# Tuning a nanobody against acylphosphatase

The target is an acylphosphatase from leotiomyceta: MSKRIAFTVSGEVQGVSYRYFAKKKADGYGLIGWVRNTDDEKVTGEVQGPSSEISKFVEDLNQGPSAAKVSGVEQKELDVKSEGKEEGGFNVVK

The starting nanobody, numbered sequentially like the target: QVQLQESGGGLVQPGGSLRLSCAASGTIVSSVRMGWYRQAPGKERELVASIGSRGYTFYAESVEGRFTISRDNVKNTLYLQMNSLKPEDTAMYYCRDFYTDSWGQGTQVTVSS

A model of the two together, with the target as the first chain:
């Protein structure tokens, strides 16, 4: 059963290739969604797929790339999007 | 409800080719992300390739350039074309529907001289 979450990553997480780190991980897990930087210096996005792969992805978000200092990851469960109405892949949004 | 049945595995010499098929029912392969995994004895199951509803593909580095994932919407079937096969490609290959998180039973691929 697919699960969808919104996530927001706090800390020193912009300017450290965080979004590309997230995309690489999501692609490797087969997850779909998107990620972007926020105006208040966070990283936010949505991710959908098998709940076991989402759990691995959230662990990676808490670690971040080597240059990041993650202080927290907030999650919010969302309704699952149908494939015809979803992203088709995992995209970095600007 | 979702049923996935793989076929097309077999014994093949190094350098050879095989095409795996995953016939699906209870889901439309073009409407969901579909993928191929493999598991060698004593190893964890690993993602080999996937294709999304809009055709975006992913390939593991170990197979990129040699394997091609595709699908046939009329037959509702996912494919994996495997070229230039190597002994390290020996594994049980599984089809996965990422939306329902459903798996097939697997088809064995053995690459041996």

All structures and binding effects here are computed predictions, not experimental measurements.

## 1. S53V

Swapping the nanobody's S53, in CDR2, for valine gives a predicted loss. The serine hydrogen-bonds to target E86, whereas valine has no hydroxyl and rests against target E83 instead. Binder R33 and Y99 also give up contacts. This acidic loop seems to prefer a polar partner, and the starting design remains the incumbent, the best so far.

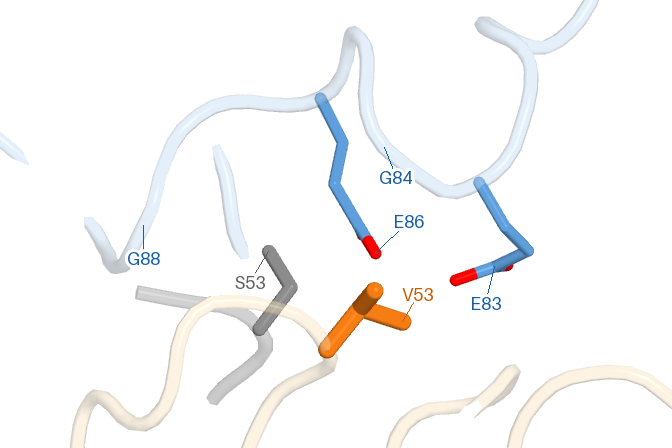
S53V near target E83, G84, E86 and G88, with the old side chain gray, the new one orange and target residues blue. Only one of the repeated predictions is pictured each time, with dashes for its possible hydrogen bonds; the description keeps to bonds found in a majority of the models.

## 2. R54M

With R54M, also in CDR2, the model finds the nanobody less likely to bind. Arginine only grazes target E86, E87 and G88, and methionine likewise skims G84 and E86. Contacts elsewhere reshuffle, with binder V32 leaving target E83. Removing a positive charge beside these glutamates may be the cost.

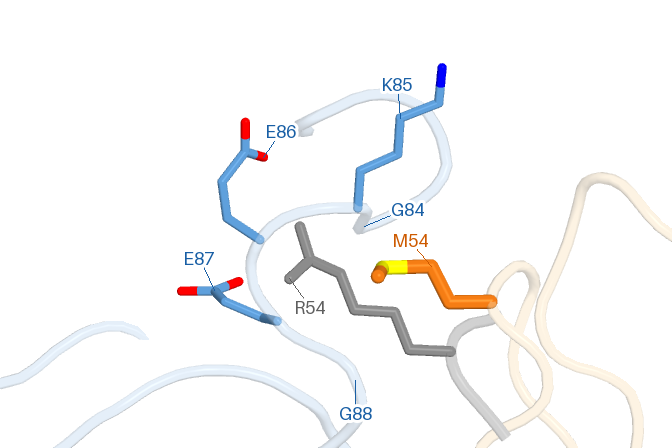
R54M beside the target stretch from G84 to G88.

## 3. R54K

R54K brings a predicted gain and becomes the incumbent. Lysine settles against target E87 and G88, which arginine hardly reaches. Unlike methionine it keeps the positive charge, and its slimmer tip probably fits the loop better than arginine's. Later mutants carry K54.

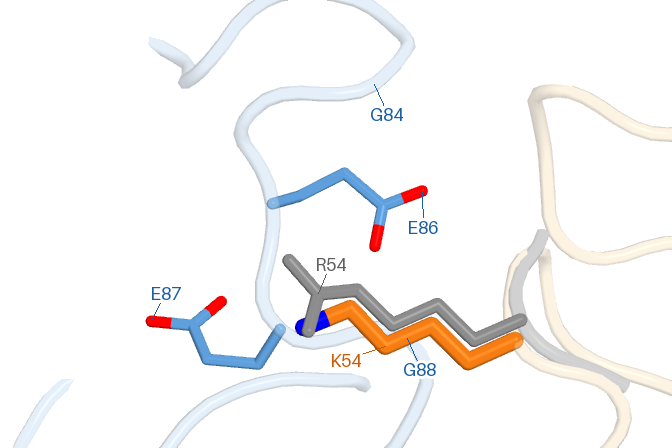
R54K with target G84, E86, E87 and G88.

## 4. T27S

The CDR1 swap T27S produces a large predicted loss. Threonine just brushes target E83, and serine makes no lasting contact. Binder V32, R33 and S53 also lose their holds on target E83, G30 and E86, respectively. So faint a contact hardly explains this, though threonine's methyl group may help shape CDR1.

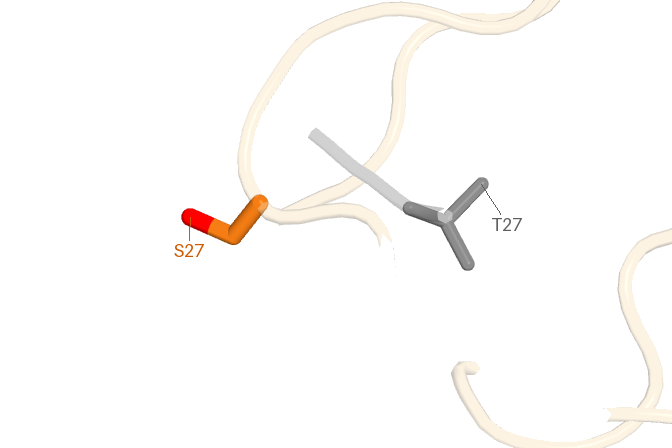
T27S with the old binder overlaid on the new pose and no target residue close enough to draw.

## 5. G52R

By the model, G52R in CDR2 is far less likely to bind. The glycine lies at the edge of contact with target G88, and with arginine there the nanobody cannot be placed reliably. There may be no room for a side chain.

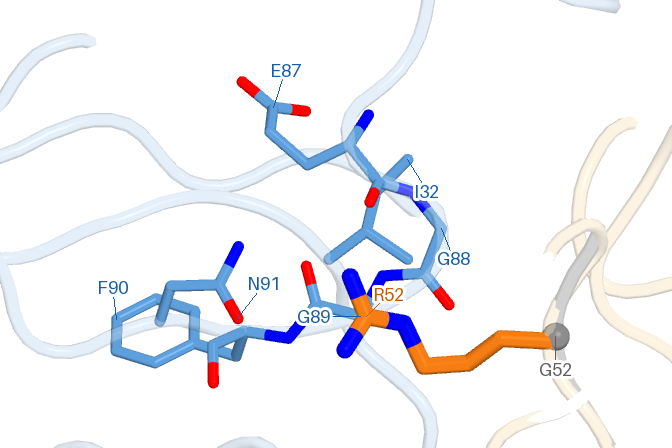
G52R overlaid on the incumbent's pose, near target I32 and E87 through N91.

## 6. F98N

In CDR3, F98N leads to a predicted loss. The phenylalanine ring lies against target G30 and P50. Asparagine still meets P50 and hydrogen-bonds to the backbone of G30, but that bond apparently cannot replace a broad nonpolar face.

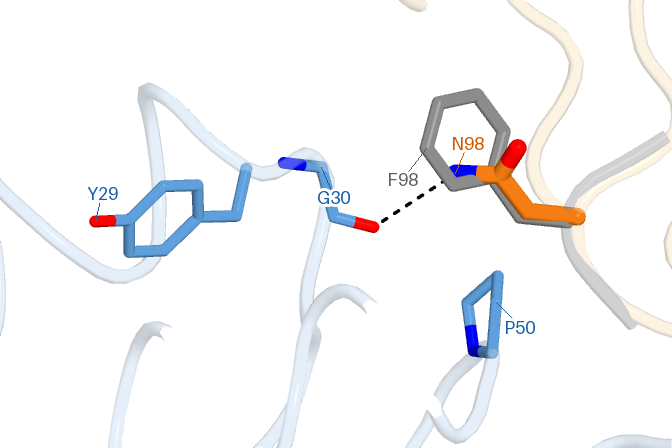
F98N beside target Y29, G30 and P50.

## 7. F98V

A large predicted loss follows from F98V. No trustworthy binding arrangement emerges, so there are no new contacts to compare. Valine is hydrophobic, but short and branched, and probably cannot span target G30 and P50 as the ring does.

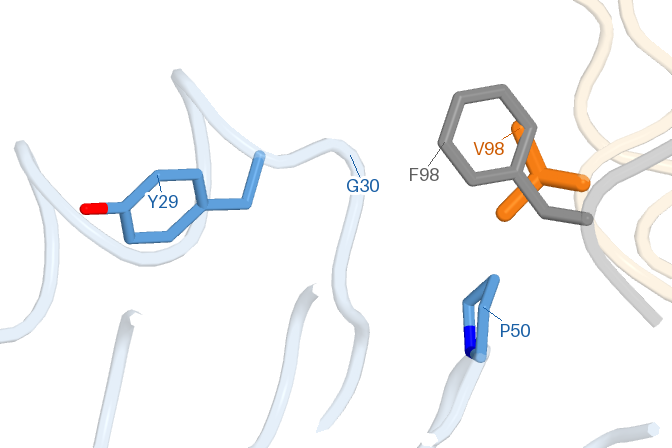
F98V with target Y29, G30 and P50.

## 8. R96S

R96S, in CDR3, leaves the nanobody much less likely to bind, by the model. Arginine leans on target P50 and forms a salt bridge with target E53. Serine has neither the reach nor the charge, which plausibly explains why the mutant finds no dependable placement.

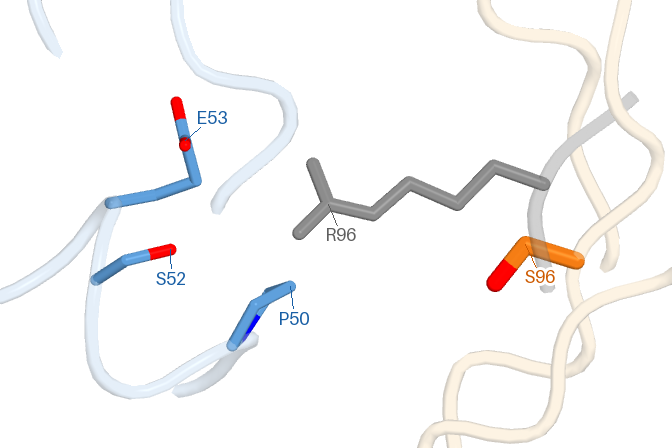
R96S near target P50, S52 and E53.

## 9. F98Q

For F98Q, the predicted loss is large. Glutamine keeps the contact with target P50 but not G30. Binder R33 moves from target G30 to I32, and binder K54 from target E87 to G84. Asparagine retains a link to G30 and loses less, suggesting that this contact matters.

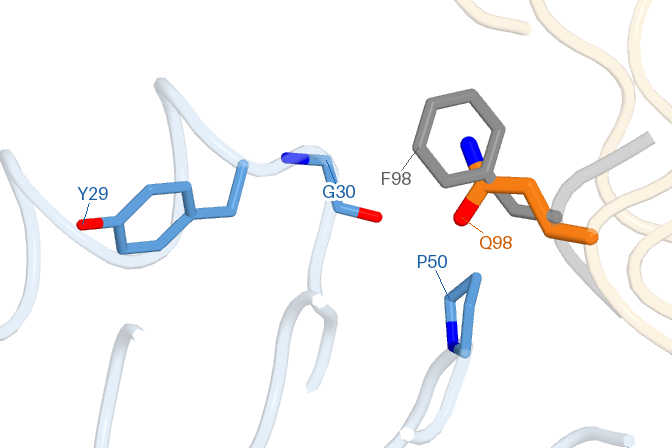
F98Q next to target Y29, G30 and P50.

## 10. Y99G

The model rates Y99G, in CDR3, far less likely to bind. Tyrosine rests on target S82 and E83 and makes a backbone hydrogen bond to target S2, while glycine only skims target M1 and S2. The nanobody shifts, and its R33 loses target G30 and G88. Removing the ring and loosening the backbone may both contribute.

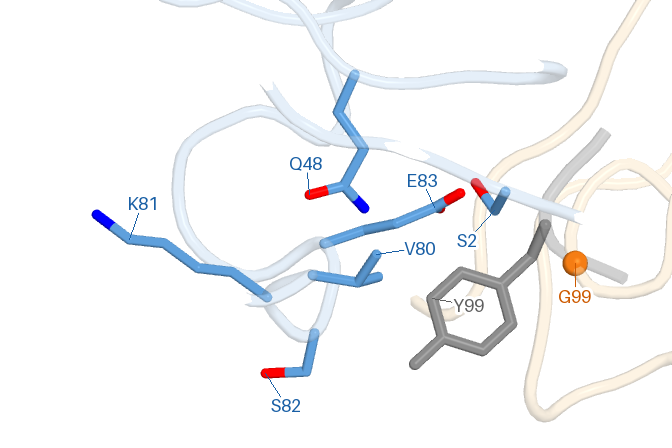
Y99G among target S2, Q48 and V80 through E83.

## 11. G52T

G52T also gives a large predicted loss. As with arginine, the close approach to target G88 gives way to an uncertain placement. Since even a modest side chain fares this way, the position probably needs glycine's small size or backbone freedom.

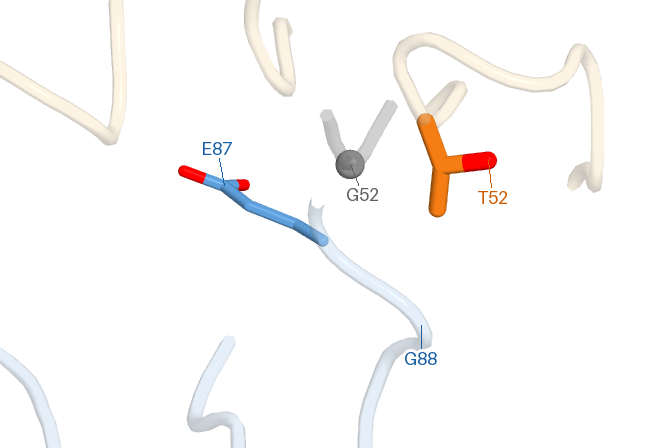
G52T beside target E87 and G88.

## 12. F98I

With F98I, binding is predicted to be far less likely. Isoleucine touches target P50 but misses G30, and binder K54 comes away from target E87 and G88. Both polar and aliphatic replacements fall short here, which points to the ring's flat shape as well as its hydrophobicity.

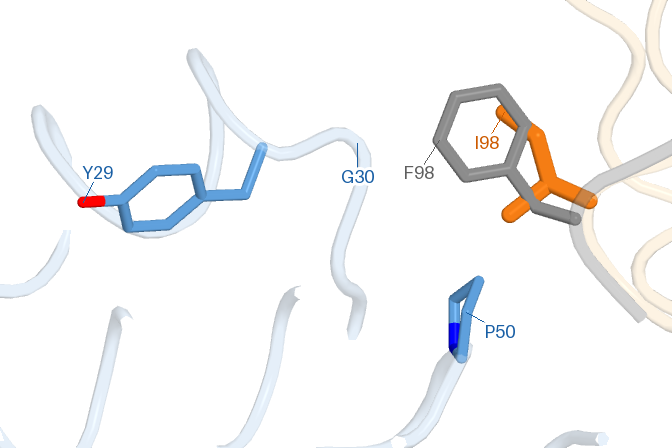
F98I near target Y29, G30 and P50.

## 13. T100L

The CDR3 swap T100L makes essentially no predicted difference, so the incumbent keeps threonine. Leucine lies against target M1, which threonine only brushes, and their backbones hydrogen-bond. That bond also appears with threonine in the starting design, so the side chain may matter little.

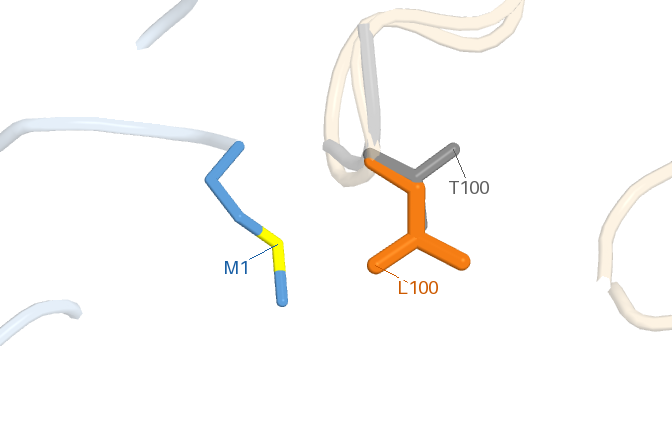
T100L next to target M1.

## 14. R33L

Changing CDR1 with R33L brings a large predicted loss. Arginine contacts target G30 and hydrogen-bonds to the backbone of target G88, linking separate loops. Leucine is shorter and its side chain cannot donate that bond, a likely reason the model finds no convincing complex.

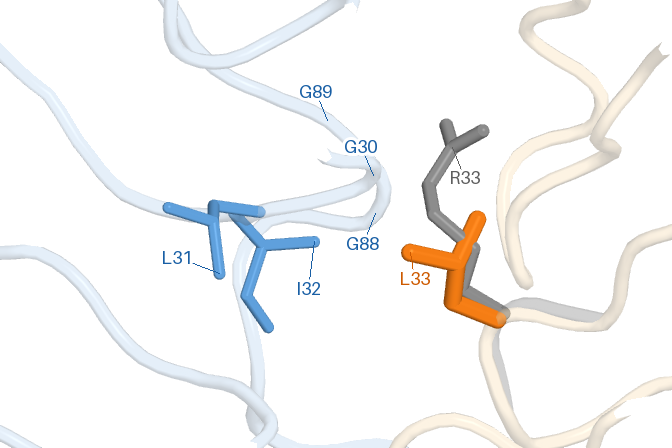
R33L overlaid on the incumbent's pose, near target G30, L31, I32, G88 and G89.

## 15. Y56Q

Y56Q, in CDR2, makes the nanobody more likely to bind, by the model. In the incumbent, tyrosine only grazes target G88 and G89. Glutamine sits against G88 and hydrogen-bonds to the backbone of target E87. A flexible amide seems well suited to the exposed backbone of this glycine-rich loop. This mutant becomes the incumbent, carrying Q56 alongside K54.

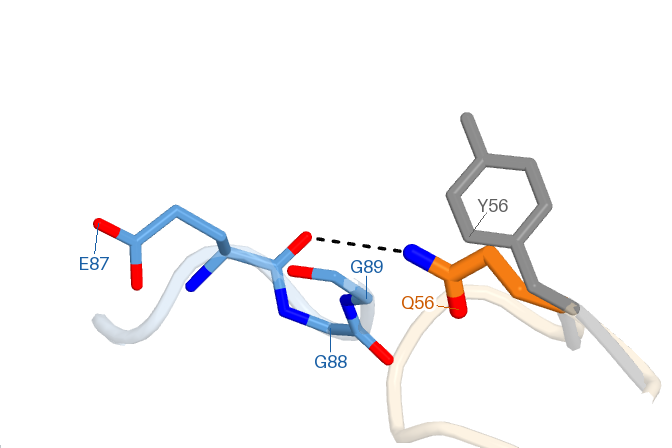
Y56Q beside target E87, G88 and G89.

## 16. D101T

D101T, in CDR3, results in a large predicted loss. Threonine meets target P50 just as aspartate does, yet the nanobody binds in a different modelled orientation. The local contact does not explain the outcome.

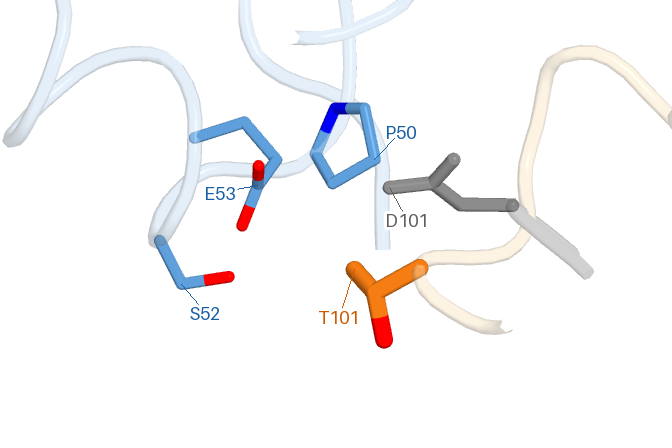
D101T near target P50, S52 and E53, with the old binder overlaid on the new pose.

## The final design

The best design overall is R54K+Y56Q, a large predicted gain over the start, with a confidently modelled interface.

Its sequence is: QVQLQESGGGLVQPGGSLRLSCAASGTIVSSVRMGWYRQAPGKERELVASIGSKGQTFYAESVEGRFTISRDNVKNTLYLQMNSLKPEDTAMYYCRDFYTDSWGQGTQVTVSS

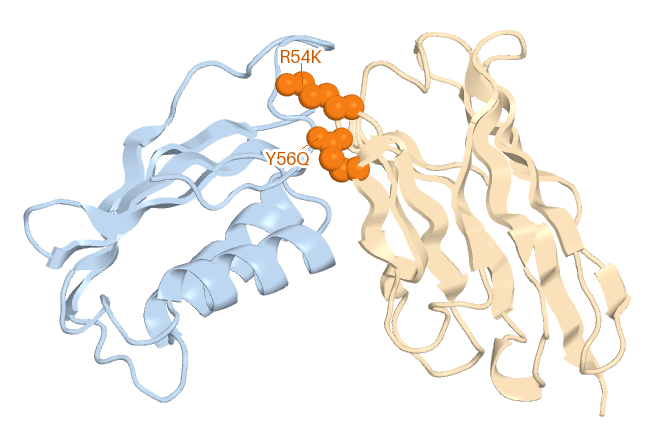
The final complex, with the target pale blue, the binder pale orange and the side chains changed by R54K+Y56Q as orange spheres.

## What this target wants from a binder

Along the target's acidic, glycine-rich loop from E83 to G88, the predictions favor polar CDR2 side chains. These are a hydroxyl at binder position 53 for target E86, lysine at 54 against target E87, and glutamine at 56 to reach the loop's backbone. Binder position 52 does best as glycine.

Around target G30 and P50, they favor an aromatic ring at binder position 98, accompanied by long, positively charged side chains. Binder R96 pairs with target E53, and binder R33 connects target G30 and G88. Binder Y99 adds a second ring, against target V80, S82 and E83, and CDR3 backbone bonds hold the target's N-terminus. Binder V32 on target E83 and binder F58 on target D27 and G28 complete the interface, though neither is swapped here.

The predictions argue against removing the CDR3 rings, adding a side chain at binder position 52, or putting aliphatic residues at 33, 53 or 54. They also favor keeping binder R96, T27 and D101, even though the last two show only modest contacts. Binder position 100 tolerates leucine, without predicted benefit.